The target is a peptidase C39-like domain-containing protein from Alphaproteobacteria, or possibly one domain of it.

Target sequence: MTALRFSLADVEVAHDKWGANCGPAALAAVCGLTLDQVRSHLNGFTAKGYTNPTMMFRALDSLGVAWQRRSDSRWPDHGLARIQWEGPWTAPGVPIRARYRHTHWVGSWHSSRNGVGIFDVNAMNSGGWIALRDWERITVPWILQECVPRASGTWHITHAIEVP

Starting antibody Fv, with heavy and light chains each numbered sequentially: VH: QVQLVQSGAEVQKPGASVKVSCKASGYTFTKNAINWVRQATGQGLEWMGWMLPTNGVAGYAQKFQGRVTLTRNTSISTAYMELTSLRSEDTAVYYCATTDRSLPPRKRPFAYWGQGTLVTVSS VL: DIQLTQSPSSLSASVGDSVTITCRASQGISSRLAWYQQRPGKVPEVLIYAASNLQSGVPSRFSGSGSGTDFTLTISSLQPEDVATYYCQKSGGEFYTFGQGTRLEIK

A model of the two together, with the target as the first chain:
């Protein structure tokens, strides 16, 4: 994986200036770009405050980045993953539109030696890229405790995008 | 109403360990992280770490990594802070604290504090 | 790690004065800043959260401002009970940091 081209301070400035959050940060981390470099490729983000899958696909196209969505929703060898946090909104019988609440973007990278690494903007105090084990054991519990009311504690990948 | 009640003062020798308890009431114990803060006599506040009661996961300030262990017992709504290899500069009041979850994550100060536990380390 | 530096380290003022305490972060922290009051012999109490929001029950003579790296706590019409040490704190998110404190005395 490539070293980040932005710091925790850069994340805070970008958040203040244009609302950068997990979507823009994951895209910048995976593509080896600064937060400012991805800003113009996320059309409509400033007005919306989130990155849906269509926006992410368009950003990758606009950046000239080759990408392919995985059919099996496993961690990309290098790329982006969209996480659905689970809870009452994902229970059987809930309308599909309501089920897309509480989602999150991360980067992933697979090393044959070290296994899966995860980029998460919430892990910037630890360098942003962390081992999958630490993401599952520390970062995810923290996100769910602090940011996702009524979370069940589980999650799944909705979109897994290879960025060779 | 939210209340955090801590165990009593401790006197310890250098090299020993201490374990401070913090019993929570007035809210569902597992809904809030428990934070630990210390204050040496005449000095400022120093954040030590947090513990998530739901699953016992803890995160630590770098200077305390390896010496502090944060735990809980959910059946009695009690959090614990254990500090090992004590030295004289660990003499301080130790506080547990928690947040108000009615606020968004970026807006959550430590709204509720325990009364503090004095730990004295002397030879 | 993020460092918070408060200024001044101590100050003395008269009842009725307006005083300002500043907190500077070594890196941008958006509005992730809280202010606490610790009266002598008491536990810390939150005054301000998210840089500028007054905690419930706190007198309106306390106010906070700032974003990014530079933050202020203002106490207007200082009262005798405001004798305390004041702390800023980087809050919200995964890790917390306190400033070194500002001791306020009444002349």
């Amino acid at each position: 994986m490539t070293a980040l081209r932005f710091s925790l301070a850069d994340v805070e400035v970008a958040h203040d200036k244009w609302g950068a959050n997990c979507g823009p940060a994951a895209l910048a981390a995976v593509c080896g770009l600064t937060l400012d470099q991805v800003r113009s490729h996320l059309n409509g983000f400033t007005a919306k405050g989130y990155t849906n899958p269509t926006m992410m696909f368009r950003a990758l196209d606009s950046l000239g980045v080759a990408w392919q969505r995985r059919s099996d929703s496993r961690w990309p060898d290098h790329g982006l993953a969209r996480i659905q946090w689970e809870g009452p909104w994902t229970a059987p019988g809930v309308p599909i539109r309501a089920r897309y609440r509480h989602t999150h973007w991360v980067g992933s990278w697979h090393s044959s030696r070290n296994g899966v690494g995860i980029f998460d903007v919430n892990a910037m105090n630890s360098g942003g890229w962390i081992a999958l084990r630490d993401w599952e054991r520390i970062t995810v519990p923290w996100i769910l405790q602090e940011c996702v009311p009524r979370a069940s504690g589980t999650w799944h990948i909705t979109h897994a995008i290879e960025v060779p | 109403q939210v209340q955090l009640v801590q165990s009593g003062a401790e006197v310890q020798k250098p090299g020993a360990s201490v374990k401070v308890s913090c019993k929570a009431s007035g809210y569902t114990f597992t809904k809030n992280a428990i934070n630990w803060v210390r204050q040496a006599t005449g000095q400022g506040l120093e954040w030590m770490g947090w513990m998530l009661p739901t699953n016992g996961v803890a995160g630590y300030a770098q200077k305390f990594q390896g010496r502090v262990t944060l735990t809980r017992n959910t059946s009695i709504s009690t959090a614990y802070m254990e500090l090992t290899s004590l030295r004289s500069e660990d003499t301080a009041v130790y506080y547990c604290a928690t947040t108000d979850r009615s606020l968004p994550p970026r807006k959550r100060p430590f709204a509720y504090w325990g009364q503090g536990t004095l730990v004295t380390v002397s030879s | 790690d993020i460092q918070l530096t408060q200024s001044p380290s101590s100050l003395s003022a008269s009842v009725g004065d307006s005083v300002t305490i500043t907190c500077r972060a070594s890196q941008g922290i958006s509005s992730r800043l809280a202010w606490y009051q610790q009266r002598p012999g008491k536990v810390p109490e939150v005054l301000i959260y998210a840089a500028s929001n007054l905690q419930s029950g706190v007198p309106s003579r306390f106010s906070g401002s700032g974003s990014g790296t530079d933050f202020t706590l203002t106490i207007s019409s200082l009262q005798p009970e405001d004798v305390a040490t004041y702390y800023c704190q980087k809050s919200g998110g995964e890790f917390y940091t306190f400033g070194q404190g500002t001791r306020l005395e009444i002349k």

Every structure and binding outcome here comes from prediction, and nothing has been measured.

Would swapping the starting design for a mutant with heavy T54I, heavy V57A and light E94T improve predicted binding?

Result: No, it's a lateral move. In CDR-H2, heavy T54 only grazes the target's Q145, and isoleucine finds no steady partner. Heavy V57 rests on target I138 and P141, while the smaller alanine just brushes R137. In CDR-L3, threonine at light 94 lies against target W142 as glutamate did. The changes are either minor or cancel out, and the starting design remains the incumbent, the best so far.

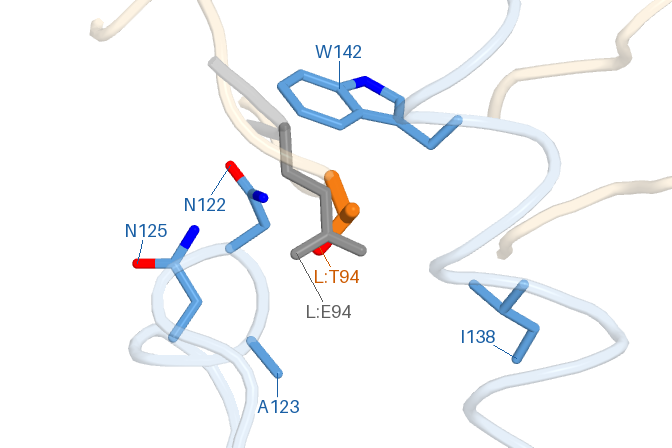
Light E94T near target N122, I138 and W142, with the old side chain gray, the new one orange and target residues blue. Each close-up shows one of several predicted models, with close polar atoms joined by dashes; some don't hold up in repeat predictions, and the text doesn't count them.

What is the predicted effect on binding of heavy N32H, heavy V57Y and light G93Y?

Result: Negative. The mutant has no reliable modelled pose, so we can only reason from the old contacts. Heavy N32 in CDR-H1 skims target Q145, heavy V57 sits on I138 and P141, and light G93 lies at the edge of W142. Either tyrosine could crowd a spot that held a small residue, but no one substitution can be blamed.

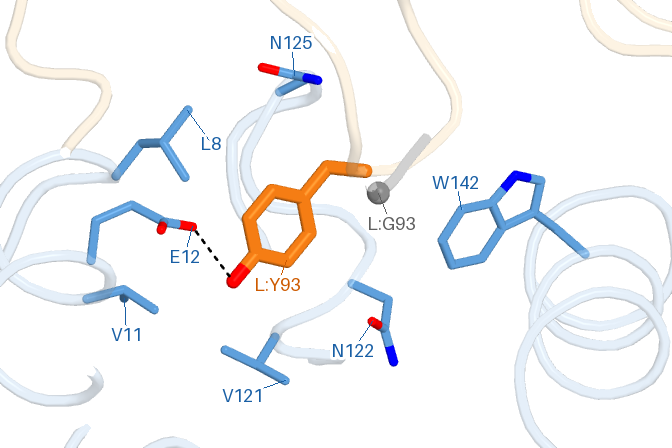
Light G93Y with target residues including L8, E12, N122 and W142.

Claim: a mutant with heavy T30G, N32S and L52Y is predicted to bind about as well as the incumbent. True or false?

Result: False; it is predicted to bind worse. Again the model cannot place the antibody with confidence. Heavy T30 and N32 have only glancing contact with target Q145, whereas heavy L52 nestles against P141, W142 and Q145. A larger tyrosine may fit that helical surface poorly, though the other substitutions could also contribute.

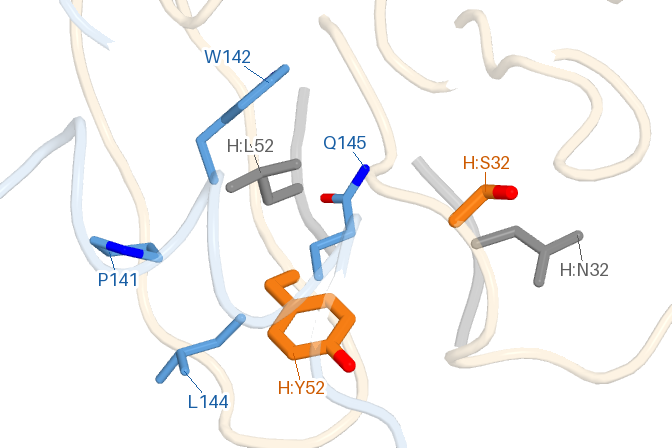
Heavy L52Y and N32S beside target P141, W142, L144 and Q145.

Would trading the incumbent for the heavy R108Y mutant improve predicted binding?

Result: No, it's a setback. Heavy R108, in CDR-H3, holds target E146 through a salt bridge to its side chain and a hydrogen bond to its backbone. Tyrosine has no positive charge to offer, and the mutant yields no trustworthy pose. Since this is the only substitution, the arginine's grip on E146 looks like an anchor.

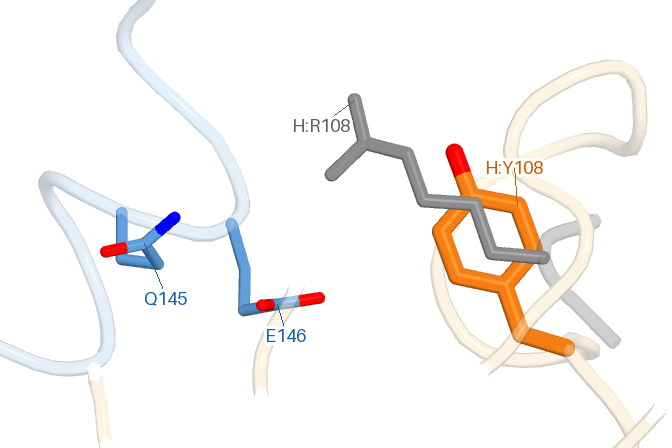
Heavy R108Y next to target Q145 and E146.

What does light E94Y do to predicted binding?

Result: Positive. Glutamate at light 94 leans only on target W142. Tyrosine keeps that contact, extends it to I138 and T139, and hydrogen-bonds to T139. An aromatic ring with a polar tip plausibly suits this largely nonpolar patch better than a carboxylate does. The mutant becomes the incumbent.

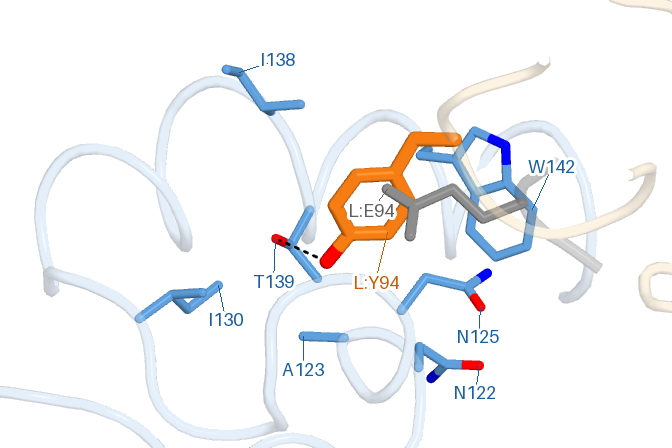
Light E94Y among target residues including I138, T139 and W142.

Claim: adding heavy N32H, heavy T54I and light G28Y leaves predicted binding about the same. True or false?

Result: False; the mutant is predicted to bind far better. Light G28, in CDR-L1, has no side chain and hardly reaches target L8. Tyrosine lies across E12 and V13 and hydrogen-bonds to D16, covering more of the helix near the target's N-terminus. Heavy H32 grazes Q145 much as asparagine did, and heavy I54 gives up the hydrogen bonds that threonine makes to Q145 in the incumbent.

Elsewhere, light F95 picks up target N125, while light S30 loses its packing on E12 and light Y94 slips off T139. The new tyrosine is the likeliest source of the gain, although this mutant does not isolate it. All three substitutions carry forward into the new incumbent.

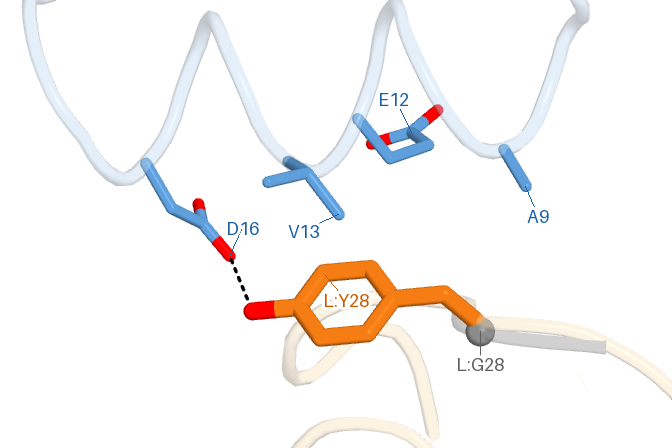
Light G28Y against target A9, E12, V13 and D16, with the old binder laid onto the new pose.

Would a mutant with heavy L52S, light Y28F and light Y94L be a predicted improvement on the incumbent?

Result: No, it's a large setback. Serine at heavy 52 hydrogen-bonds to target Q145 but abandons the leucine's contacts with P141 and W142. Phenylalanine at light 28 lacks the hydroxyl that bonded to D16, and shifts toward L8 and A9 while staying on E12. Leucine at light 94 keeps W142 and adds I138.

Heavy W50 also leaves I138 and light F95 leaves N125. New contacts from heavy A33 and I54 to Q145, and from light S30 to E12, apparently fail to compensate for losses spread across both chains.

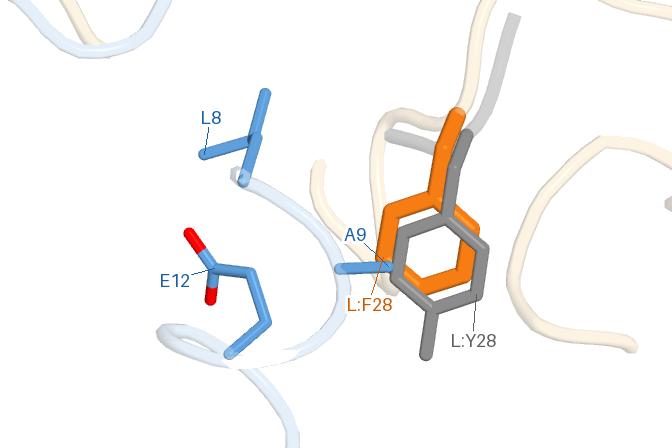
Light Y28F beside target L8, A9 and E12, with the old binder laid onto the new pose.

What is the predicted effect on binding of light Y28V, Y94F and F95L together?

Result: Negative, and strongly so. No dependable pose emerges. In the incumbent, light Y28 spans target E12, V13 and D16, light Y94 rests on W142, and light F95 meets N125. The mutant removes both tyrosine hydroxyls and swaps two of the rings for smaller aliphatic side chains. That could loosen both light-chain loops, but their shares cannot be separated.

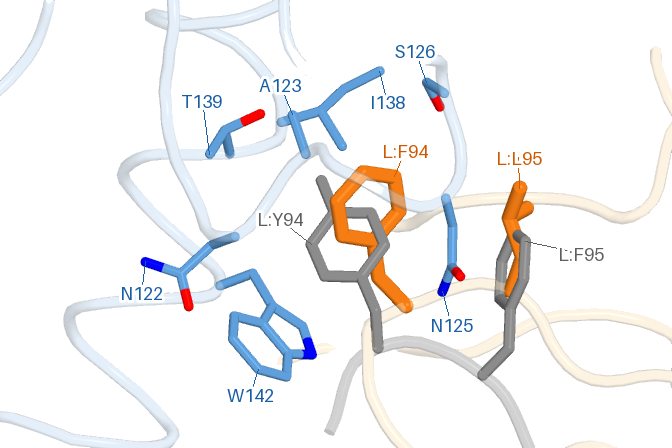
Light Y94F and F95L near target residues including N125, I138 and W142.

Claim: the incumbent and a mutant with heavy T30L, light Y28L and light Y94R bind about equally in the model. True or false?

Result: False; the mutant is predicted to bind far worse. Its placement is too uncertain to read contacts from. Heavy T30 had a backbone hydrogen bond to target Q145, which leucine could in principle keep. Leucine at light 28 cannot reproduce the side-chain bond to D16, and arginine at light 94 brings a long, charged group to the neighborhood of W142. Any of these changes might contribute.

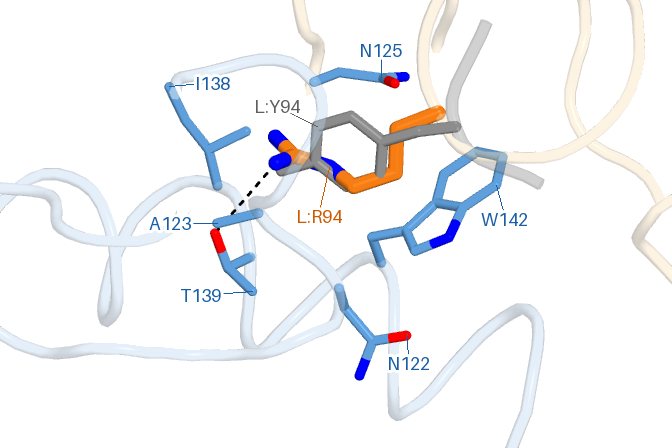
Light Y94R with target residues including N122, T139 and W142.

Would replacing the incumbent with the light S30R and R32H mutant improve predicted binding?

Result: No, it's a step back. Light S30 hydrogen-bonds to target D16, and light R32 lies against E12 and forms a salt bridge with it. In the mutant, R30 takes over that bridge, hydrogen-bonds to H15 and touches D16 without the serine's bond. H32 hardly reaches E12, while light Y94 regains T139. Despite the new contacts, the acidic helix seems better served by the original arrangement, with serine at 30 and the positive charge at 32.

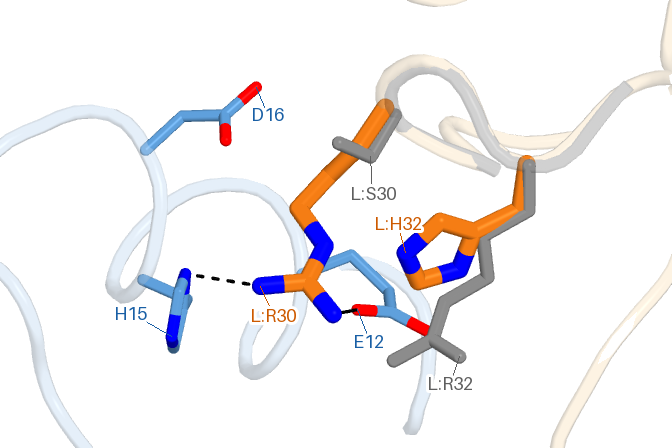
Light S30R and R32H facing target E12, H15 and D16.

How does light Y94D affect predicted binding?

Result: Neutral. Aspartate sits against target W142, just as tyrosine does in the incumbent. That may be surprising, since tyrosine earlier beat another acidic residue here. But it then also engaged I138 and T139, and those contacts have since lapsed, so its advantage may depend on the surrounding pose. The incumbent keeps Y94.

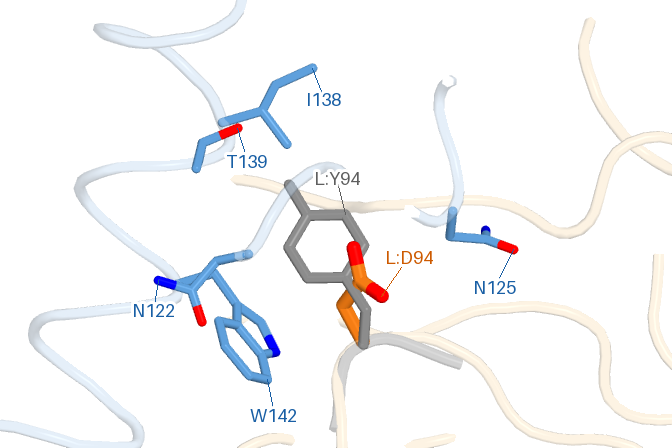
Light Y94D near target N122, N125, I138, T139 and W142.

Claim: light Y28H with light R32K makes little difference to predicted binding. True or false?

Result: False; the mutant is predicted to bind worse. Lysine at light 32 preserves both the packing and the salt bridge with target E12, and light S30 gains contact with E12 too. Histidine at light 28 covers A9, E12 and V13 but no longer reaches D16. The shorter ring is the more obvious suspect, though a cost from lysine cannot be excluded.

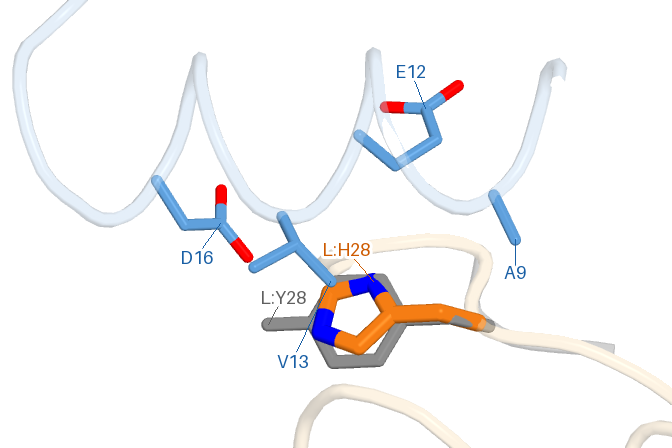
Light Y28H alongside target A9, E12, V13 and D16.

Would switching to a mutant with heavy P53Y and light Y28F improve predicted binding?

Result: No, it's a major setback. Heavy 53 only skims target Q145 as either proline or tyrosine, although losing proline could alter CDR-H2 in ways the contacts don't show. Phenylalanine at light 28 settles on A9 and V13, losing E12 and D16, and light F95 comes away from N125. Both mutants containing F28 lose the D16 bond, which suggests that the hydroxyl matters, but both also carry other substitutions.

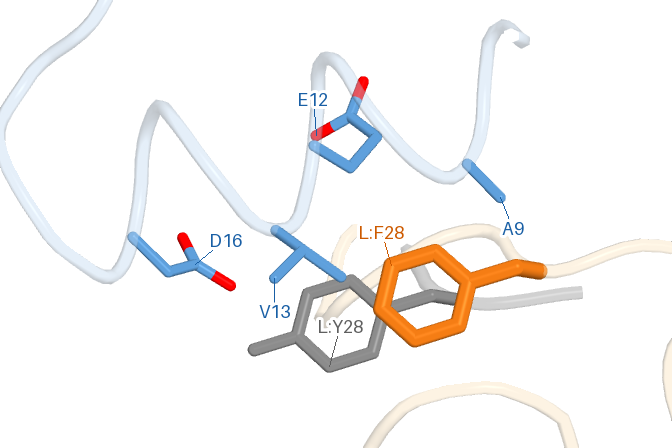
Light Y28F with target A9, E12, V13 and D16.

What's the effect of heavy R101Q on modelled binding?

Result: Neutral. Heavy R101, in CDR-H3, donates a hydrogen bond to the backbone of target Q145, and the shorter glutamine only brushes that residue. The bond appears dispensable. Unlike heavy R108, this arginine has no salt bridge to lose, which may explain the different outcomes. The incumbent stays.

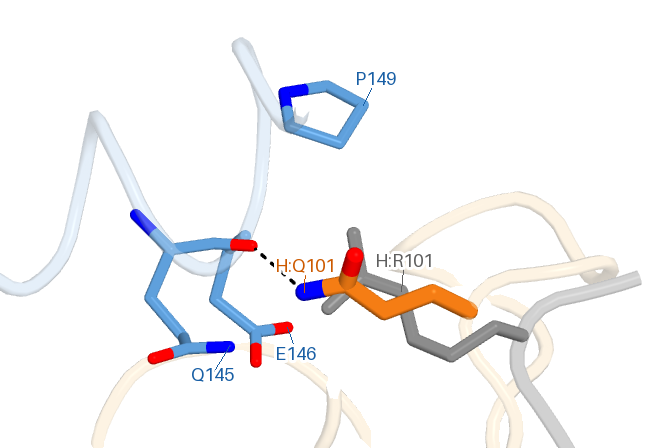
Heavy R101Q close to target Q145, E146 and P149.

Claim: the light Y28L mutant and the incumbent are predicted to bind about equally. True or false?

Result: False; the mutant is predicted to bind far worse. Leucine touches only target A9, giving up the tyrosine's contacts with E12 and V13 and its hydrogen bond to D16. Light Y94 recovers T139, evidently not enough to compensate. This single substitution pins the loss on light 28, where a greasy side chain seems a poor replacement for a long ring with a polar tip.

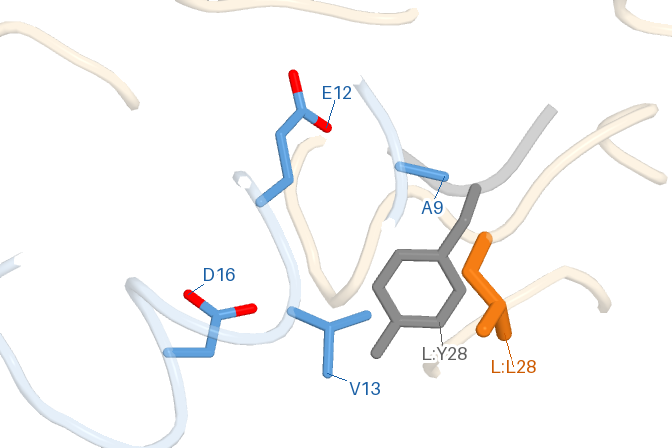
Light Y28L opposite target A9, E12, V13 and D16.

Would exchanging the incumbent for a mutant with heavy A33H and R101K improve predicted binding?

Result: Yes, it's an improvement. Heavy A33, in CDR-H1, scarcely reaches target Q145 and E146. Histidine extends far enough to lie against W142 and hydrogen-bond to E146, serving an aromatic and an acidic neighbor at once. Lysine at heavy 101 keeps the bond to the Q145 backbone, while heavy V57 loses contact with P141. The new contacts point toward histidine as the cause, though it is never tested alone. Both substitutions carry forward.

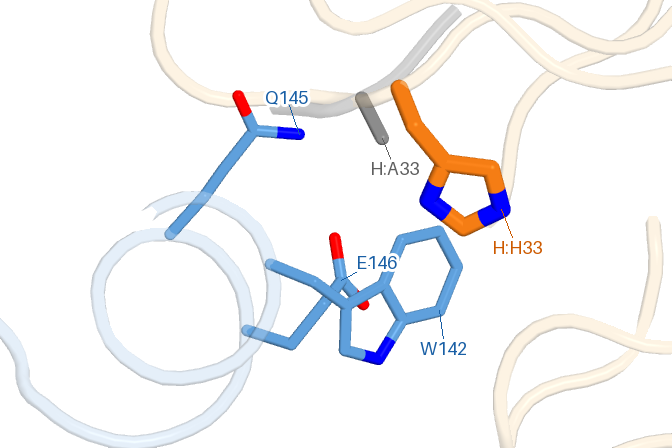
Heavy A33H beside target W142, Q145 and E146.

That mutant is the best design overall, with a confidently modelled interface and far better predicted binding than the start. It carries heavy N32H, A33H, T54I and R101K, plus light G28Y and E94Y.

Final sequence: VH: QVQLVQSGAEVQKPGASVKVSCKASGYTFTKHHINWVRQATGQGLEWMGWMLPINGVAGYAQKFQGRVTLTRNTSISTAYMELTSLRSEDTAVYYCATTDKSLPPRKRPFAYWGQGTLVTVSS VL: DIQLTQSPSSLSASVGDSVTITCRASQYISSRLAWYQQRPGKVPEVLIYAASNLQSGVPSRFSGSGSGTDFTLTISSLQPEDVATYYCQKSGGYFYTFGQGTRLEIK

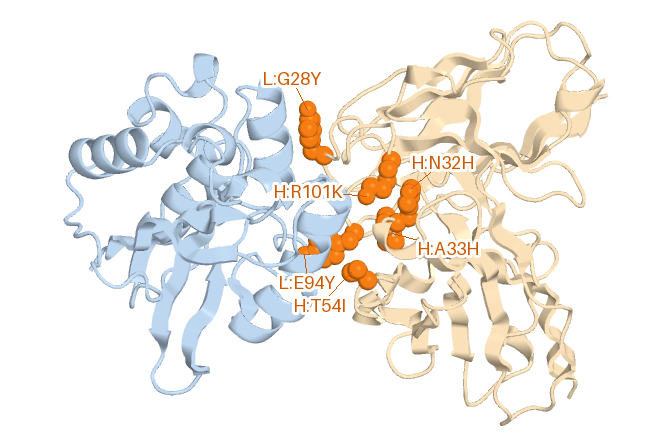
The whole final complex, with the target pale blue, the binder pale orange and side chains that differ from the start shown as orange spheres.

The predictions favor a binder that holds two helical patches of the target. At the acidic patch around E12 and D16, the clearest preference is tyrosine at light 28, lying on E12 and V13 and bonding to D16. Light S30 adds a small hydrogen-bond donor for D16, and light R32 and heavy R106 supply positive charge for E12.

At the patch from I138 to C147, the models favor aromatic and nonpolar side chains around target W142 and its neighbors, supplied by heavy W50, L52 and H33 and light Y94. Target E146 is best served by a salt bridge from heavy R108, with a hydrogen bond from heavy H33. At the rim, light Y94 and F95 reach the target loop at N122 and N125. There is some latitude at light 94 and heavy 101, where aspartate and glutamine respectively make little predicted difference.

The substitutions most clearly to avoid are leucine at light 28 and tyrosine at heavy 108. Mutants that otherwise replace light Y28, replace heavy L52 or move the charge from light 32 to light 30 also lose predicted binding, though each involves more than one change.